Q: The target is the transcription regulator PadR N-terminal domain-containing protein, possibly one domain of it: MIAENTQTQMRKGILEYCVLLVISRGEIYASDIISELKSARLLVVEGTLYPLLTRLKNNGLLAYNWVESTSGPPRKYYVLTEEGTAILGQLDNTWNELAYAIDTSRKGAKMNDSIKINLDKKSDL

The starting design is a 77-residue minibinder: GEPEIIKDLEDMIEEDLEDIKKAAAKGKKKIIAAMIPIIRKELFVLVGAVKDQVGEEVLELLISKVEDALAEMKGYL

Predicted complex (target, then binder):
């Protein structure tokens, strides 16, 4: 159905943005990313997340390090690169634009500019 | 397509091998032993994610590349 395809595309774009947001808060393990996304009601499995992390890393937006643990096996920590942080800032701006477009389409635009100009015309002198 | 999928797996394997080699240069065999099962899981998750996008011969090639890489990594133990 058309609605289901649209939902899938919307979720896909938001998933990548949310992954970058989660990683931006600090170094994080992949398993913790899944938990953070679940708390945000974005259910993902490793088979979806790991290819996404690999692609973001290959595009230069993420890096990782193996970190030893005293209480278990070594784990990969993911972190944003400088480029990843810059791209996230651009995505924040895009999200704000989309949120405005959605809100405006739902509520309707305010009065047109010519009416607004007239209302602000204190300087009738 | 299939050539990009093969290249992406090869690049991931090369990076994993480099991580193993760095740990080996530091004499950290216990760490290498723990890294290998994690790497195995990640590589087979990636193969599984593309299995329906490639033909059977390419899928067998991808599996073979992962198995060969894991055998090489175990050589550093």
């Amino acid at each position: 159905m058309i609605a289901e395809n649209t939902q899938t595309q919307m979720r896909k774009g938001i998933l990548e943005y949310c992954v970058l947001l989660v990683i931006s808060r600090g170094e994080i393990y992949a398993s913790d990313i899944i938990s953070e996304l679940k708390s945000a009601r974005l259910l993902v499995v490793e088979g979806t997340l790991y290819p996404l992390l690999t692609r973001l890393k290959n595009n230069g937006l993420l890096a990782y390090n193996w970190v030893e643990s005293t209480s278990g096996p070594p784990r990969k920590y993911y972190v944003l690169t400088e480029e990843g942080t810059a791209i996230l800032g651009q995505l924040d701006n895009t999200w704000n634009e989309l949120a405005y477009a959605i809100d405006t389409s739902r509520k309707g635009a305010k009065m047109n500019d010519s009416i607004k100009i007239n209302l602000d015309k204190k300087s009738d002198l | 397509g299939e050539p990009e999928i093969i290249k992406d797996l090869e690049d991931m394997i090369e990076e994993d091998l480099e991580d193993i080699k760095k740990a080996a240069a530091k004499g950290k065999k216990k760490i290498i032993a723990a890294m290998i099962p994690i790497i195995r899981k990640e590589l087979f998750v990636l193969v599984g994610a593309v299995k329906d996008q490639v033909g059977e011969e390419v899928l067998e090639l991808l599996i073979s590349k992962v198995e060969d890489a894991l055998a090489e990594m175990k050589g550093y133990l």

How does it sit on the target?

A: Its first helix meets target K57, Y64 and W66. Its second covers W66, P74, Y50 and P51 and forms salt bridges with E46 and K76. All structures and binding changes here are computed, not measured.

Q: Binder A34 rests against target P74. Can the A34→I variant out-bind the starting design?

A: No, it is predicted to fall short. Isoleucine reaches target P73 as well as P74, but binder E42 stops packing against target K76. The branched side chain may shift the fit.

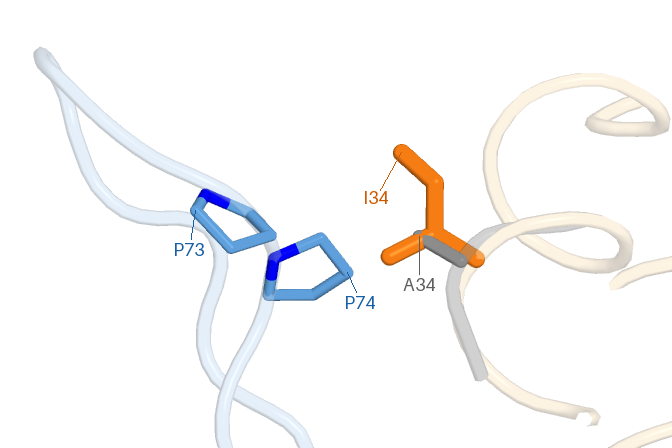
A34→I beside target P73 and P74, with the old side chain gray, the new one orange and target residues blue. Dashes in these pictures mark polar contacts in a single prediction; the text follows the consensus of the predictions, so the two can differ.

Q: Binder D19 touches and hydrogen-bonds to target Y64 and W66. How does D19→M change affinity?

A: It is predicted to lower it, and no reliable bound arrangement emerges. Methionine probably cannot replace the carboxylate's hydrogen bonds.

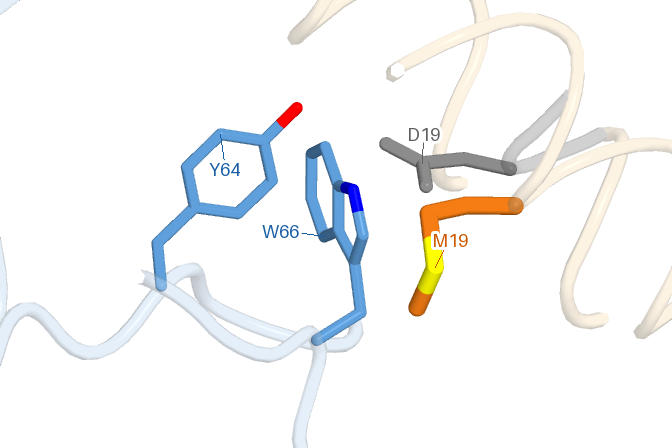
D19→M with target Y64 and W66.

Q: Binder K41 forms a salt bridge with target E46. What is the expected outcome of K41→N?

A: Predicted binding is about unchanged. Asparagine only grazes E46, suggesting that this lysine's bridge adds little.

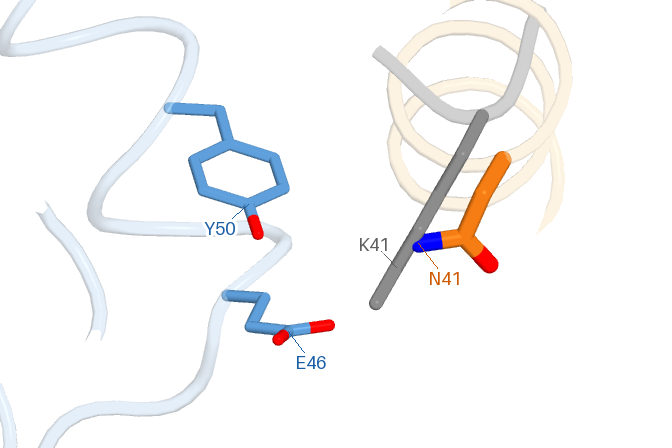
K41→N with target E46 and Y50.

Q: Binder K28, in a loop, pairs with target E68. What impact does K28→Q have?

A: Modelled binding strength is essentially unaffected. Glutamine makes no lasting target contact, so this bridge also seems dispensable.

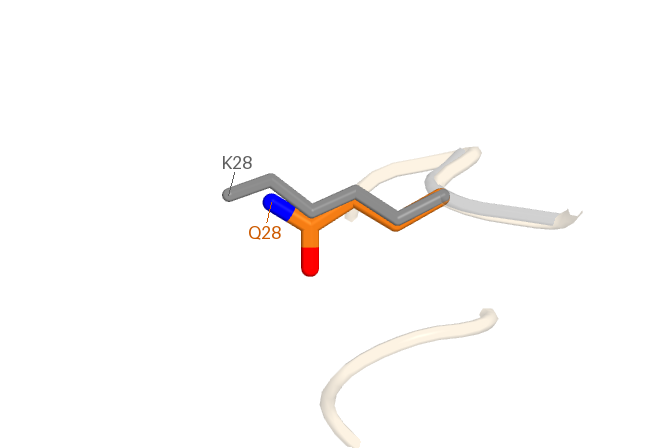
K28→Q, with the old binder laid onto the new pose and no target residue close enough to draw.

Q: Binder D19 bonds to target Y64 and W66, K28 pairs with E68, and I39 touches W66. Can D19→E/K28→L/I39→L beat the start?

A: No, it is predicted to fall far short, with no dependable pose. Glutamate's extra length may spoil the hydrogen bonds, though the three effects cannot be separated.

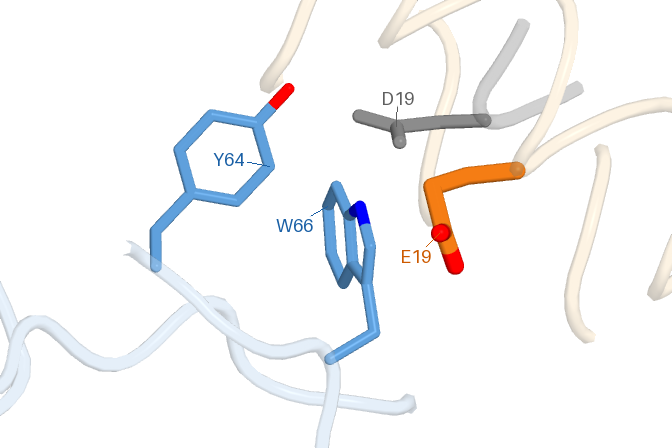
D19→E with target Y64 and W66.

Q: Binder E42 lies against target Y50 and pairs with K76. How does D19→L/E42→L, which also replaces the partner of Y64 and W66, change affinity?

A: Predicted affinity drops sharply, and the placement becomes uncertain. A likely reason is that leucines supply neither the hydrogen bonds nor the salt bridge.

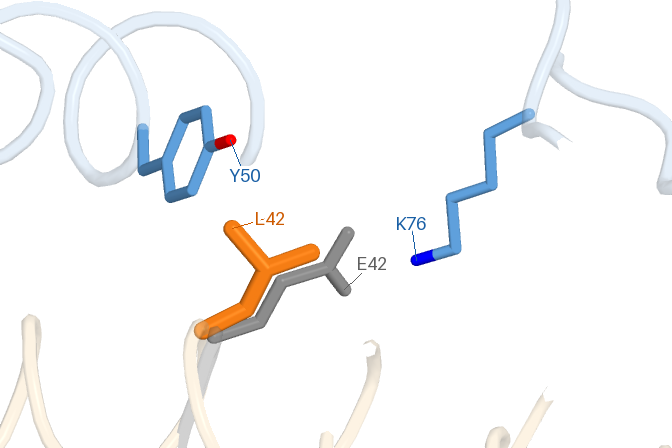
E42→L with target Y50 and K76, the variant laid onto the earlier pose.

Q: What is expected from A34→K, at the binder alanine touching target P74?

A: Greatly improved predicted binding makes this the best design so far. Lysine still touches P74. Binder D8 gains target P51 and a salt bridge with R55, and binder M12 gains Y50, while binder E15, K28 and K41 lose their bridges. The first helix may seat better, since the local contact alone does not explain the gain.

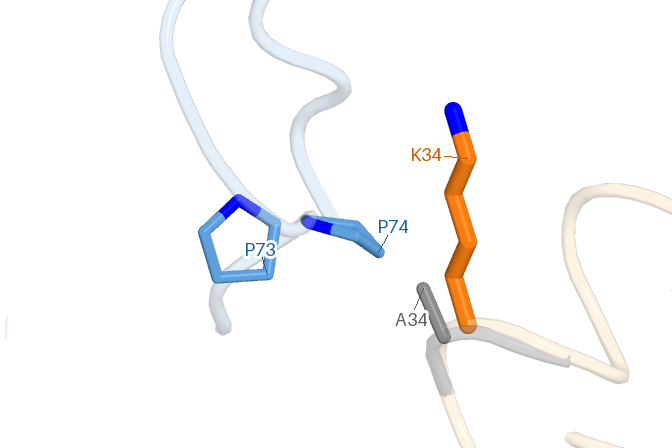
A34→K with target P73 and P74.

Q: With K34 carried forward, binder D8 meets target P51 and R55, and binder M35 touches W66. What impact does D8→Y/M35→Q have?

A: Computed binding strength decreases greatly, leaving no trustworthy pose. Losing the charge pair, putting a polar group against tryptophan, or both could be responsible.

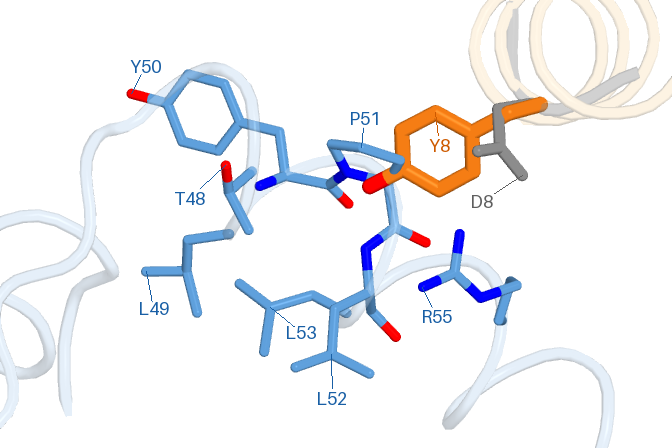
D8→Y near target P51 and R55, the variant laid onto the earlier pose.

Q: Binder M12 touches target Y50, P51 and T54, while I31 touches E68 and M35 touches W66. Can M12→Y/I31→H/M35→Y out-bind the best design so far?

A: No, it falls far short in the prediction, and its position is unclear. Three new rings may crowd the interface, but none can be singled out.

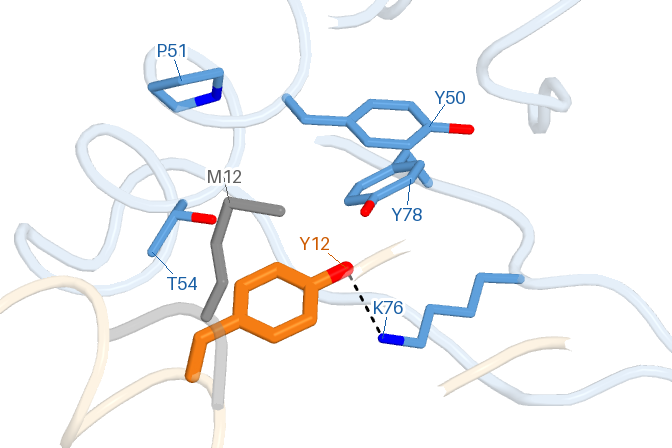
M12→Y among target Y50, P51, T54, K76 and Y78.

Q: Binder K41 now lacks a stable contact, while E42 meets target Y50 and K76. How does K41→R/E42→Y change affinity?

A: It raises predicted affinity, and both mutations are kept. Arginine bridges to target E46, tyrosine lies against Y50 and hydrogen-bonds to K76, and binder E15 regains its bridge to K57 while losing its T54 contact and Y64 hydrogen bond. Arginine's reach and the aromatic packing may each help.

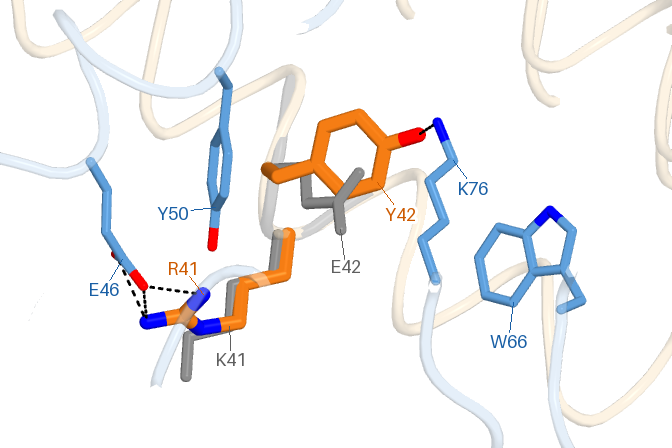
K41→R/E42→Y with target E46, Y50, W66 and K76.

Q: Binder D19 bonds to target Y64 and W66, and I31 touches E68. What is the expected outcome of D19→L/I31→S?

A: Much weaker binding is predicted, without a clear docking position. The missing aspartate hydrogen bonds are again a plausible cause, though serine may contribute.

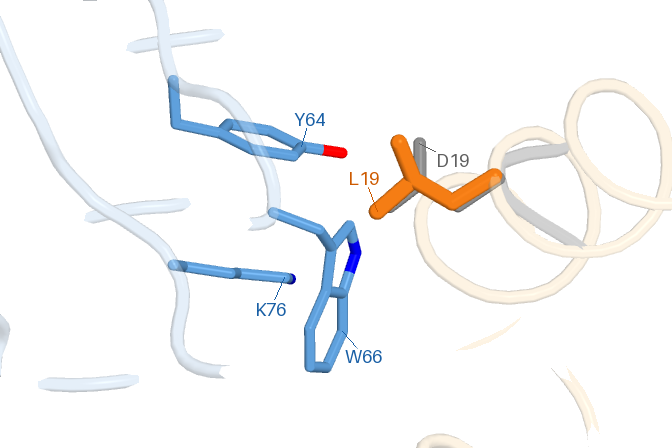
D19→L with target Y64, W66 and K76, the variant laid onto the earlier pose.

Q: Binder M35 touches target W66, and binder A49 touches G47. What impact does M35→V/A49→Q have?

A: Predicted strength is about the same, so neither is kept. Valine holds W66 and adds P74, while glutamine touches target V45 and G47 and bonds to the G47 backbone. The extra contacts bring no evident benefit.

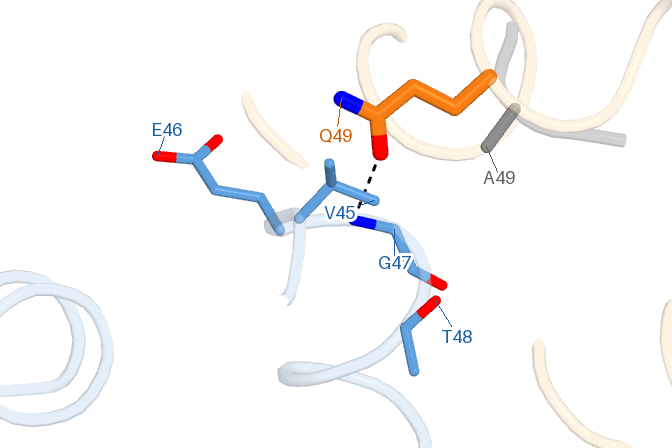
A49→Q with target V45, E46, G47 and T48.

Q: Binder I31 touches target E68, I38 touches W66, P73 and P74, and I39 touches W66. Can I31→L/I38→V/I39→V out-bind the best design so far?

A: Yes, it is predicted to, and all three carry forward. Leucine adds target P74, V38 gives it up, and both valines retain W66. Binder E15 regains target T54. Smaller hydrophobic side chains may let the helix settle better, though no single mutation can be credited.

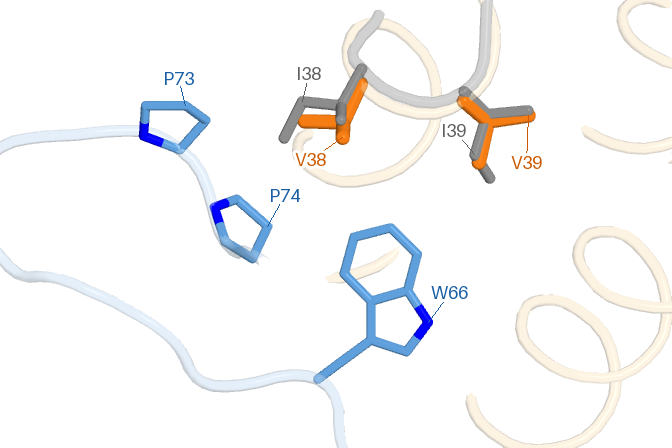
I38→V/I39→V with target W66, P73 and P74.

Q: Binder D8 meets target P51 and R55, and D19 bonds to Y64 and W66. How does D8→T/D19→E change affinity?

A: It lowers modelled affinity greatly. Threonine keeps P51 without the R55 bridge, and glutamate touches both rings without hydrogen bonds. Binder M12 and V45 also lose target Y50. Packing alone apparently cannot replace these polar links.

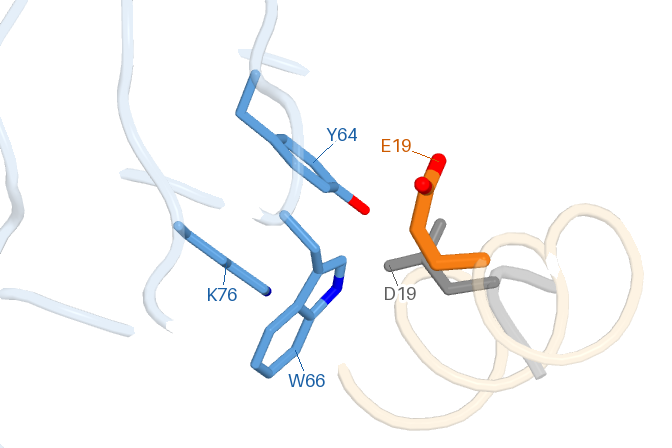
D19→E with target Y64, W66 and K76.

Q: Binder M35 rests on target W66, and binder Y42 on target Y50. What is expected from M35→Y/Y42→I?

A: Predicted binding is about unchanged, so neither is adopted. Both positions keep their partners, Y35 adds target P74, and binder K34 bridges to E68. Packing losses at binder E15, L31 and V45 may offset the gains.

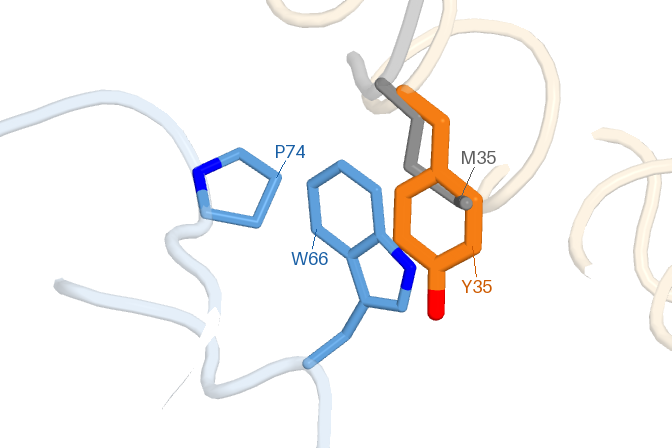
M35→Y with target W66 and P74.

Q: Binder Y42 touches target Y50, while binder Q53 and S64 have no consistent target contact. What impact does Y42→R/Q53→K/S64→E have?

A: Computed strength is essentially unaffected, and the variant is set aside. Arginine keeps Y50 and hydrogen-bonds to target T54, but nearby positive K76 may cancel that benefit. The other two still make no regular contact.

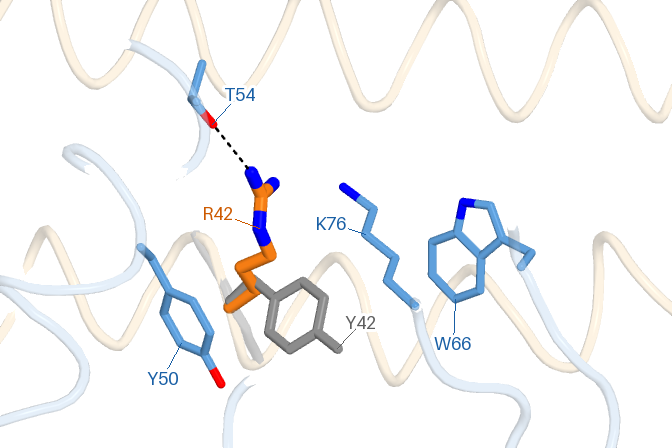
Y42→R with target Y50, T54, W66 and K76.

Q: Can D19→F, replacing the binder's hydrogen-bond partner for target Y64 and W66, beat the best design so far?

A: No, it is predicted to fall far short. Phenylalanine touches target Y64, N65 and W66 without those bonds. Despite new contacts elsewhere, binder D8 and M12 lose target P51, and M12 loses Y50, suggesting that the ring displaces the first helix.

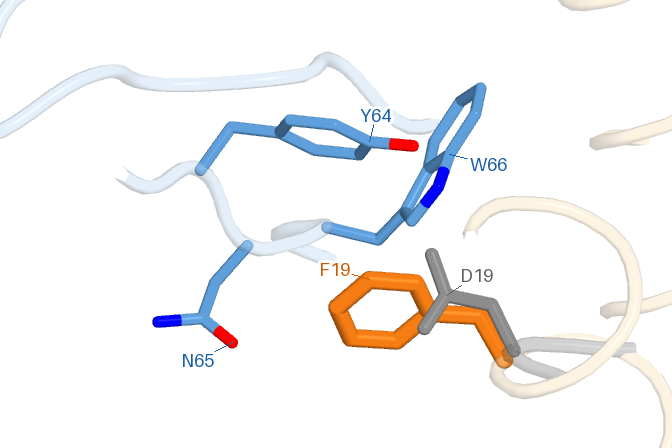
D19→F with target Y64, N65 and W66, the old binder laid onto the new pose.

Q: Which design is best overall?

A: The one carrying I31→L/A34→K/I38→V/I39→V/K41→R/E42→Y, which has a confidently modelled interface and is predicted to bind far better than the start: GEPEIIKDLEDMIEEDLEDIKKAAAKGKKKLIAKMIPVVRRYLFVLVGAVKDQVGEEVLELLISKVEDALAEMKGYL

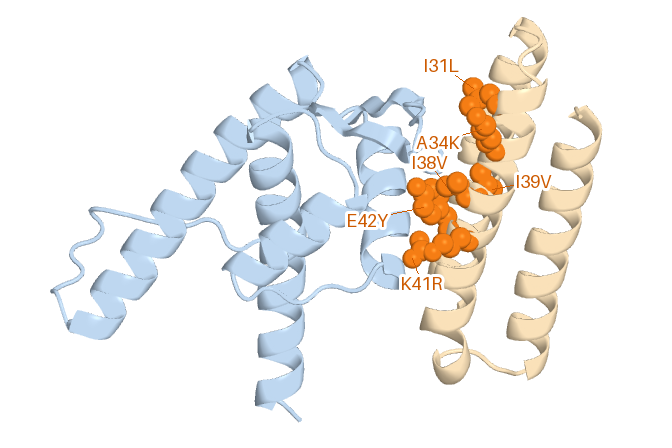
The whole final complex, with the target pale blue, the binder pale orange and side chains that differ from the start as orange spheres.

Q: What does this target want from a binder?

A: On the binder's first helix, the predictions favor aspartate at 19, hydrogen-bonded to target Y64 and W66. They also support D8 facing target R55 and M12 against Y50 and P51, though those two change only alongside other mutations.

On the second helix, they favor lysine at 34 over alanine or isoleucine. They favor hydrophobic side chains at 31, 35, 38 and 39 around target W66, P73 and P74, with L31, V38 and V39 preferred as a group. R41 and Y42 are favored together near target E46 and Y50, although 35 and 42 tolerate alternatives in combination.

Above all, the predictions argue against replacing D19: every variant that does so fares worse, including those with glutamate. They also caution against adding contacts for their own sake, or trading the first helix's polar links for bulk.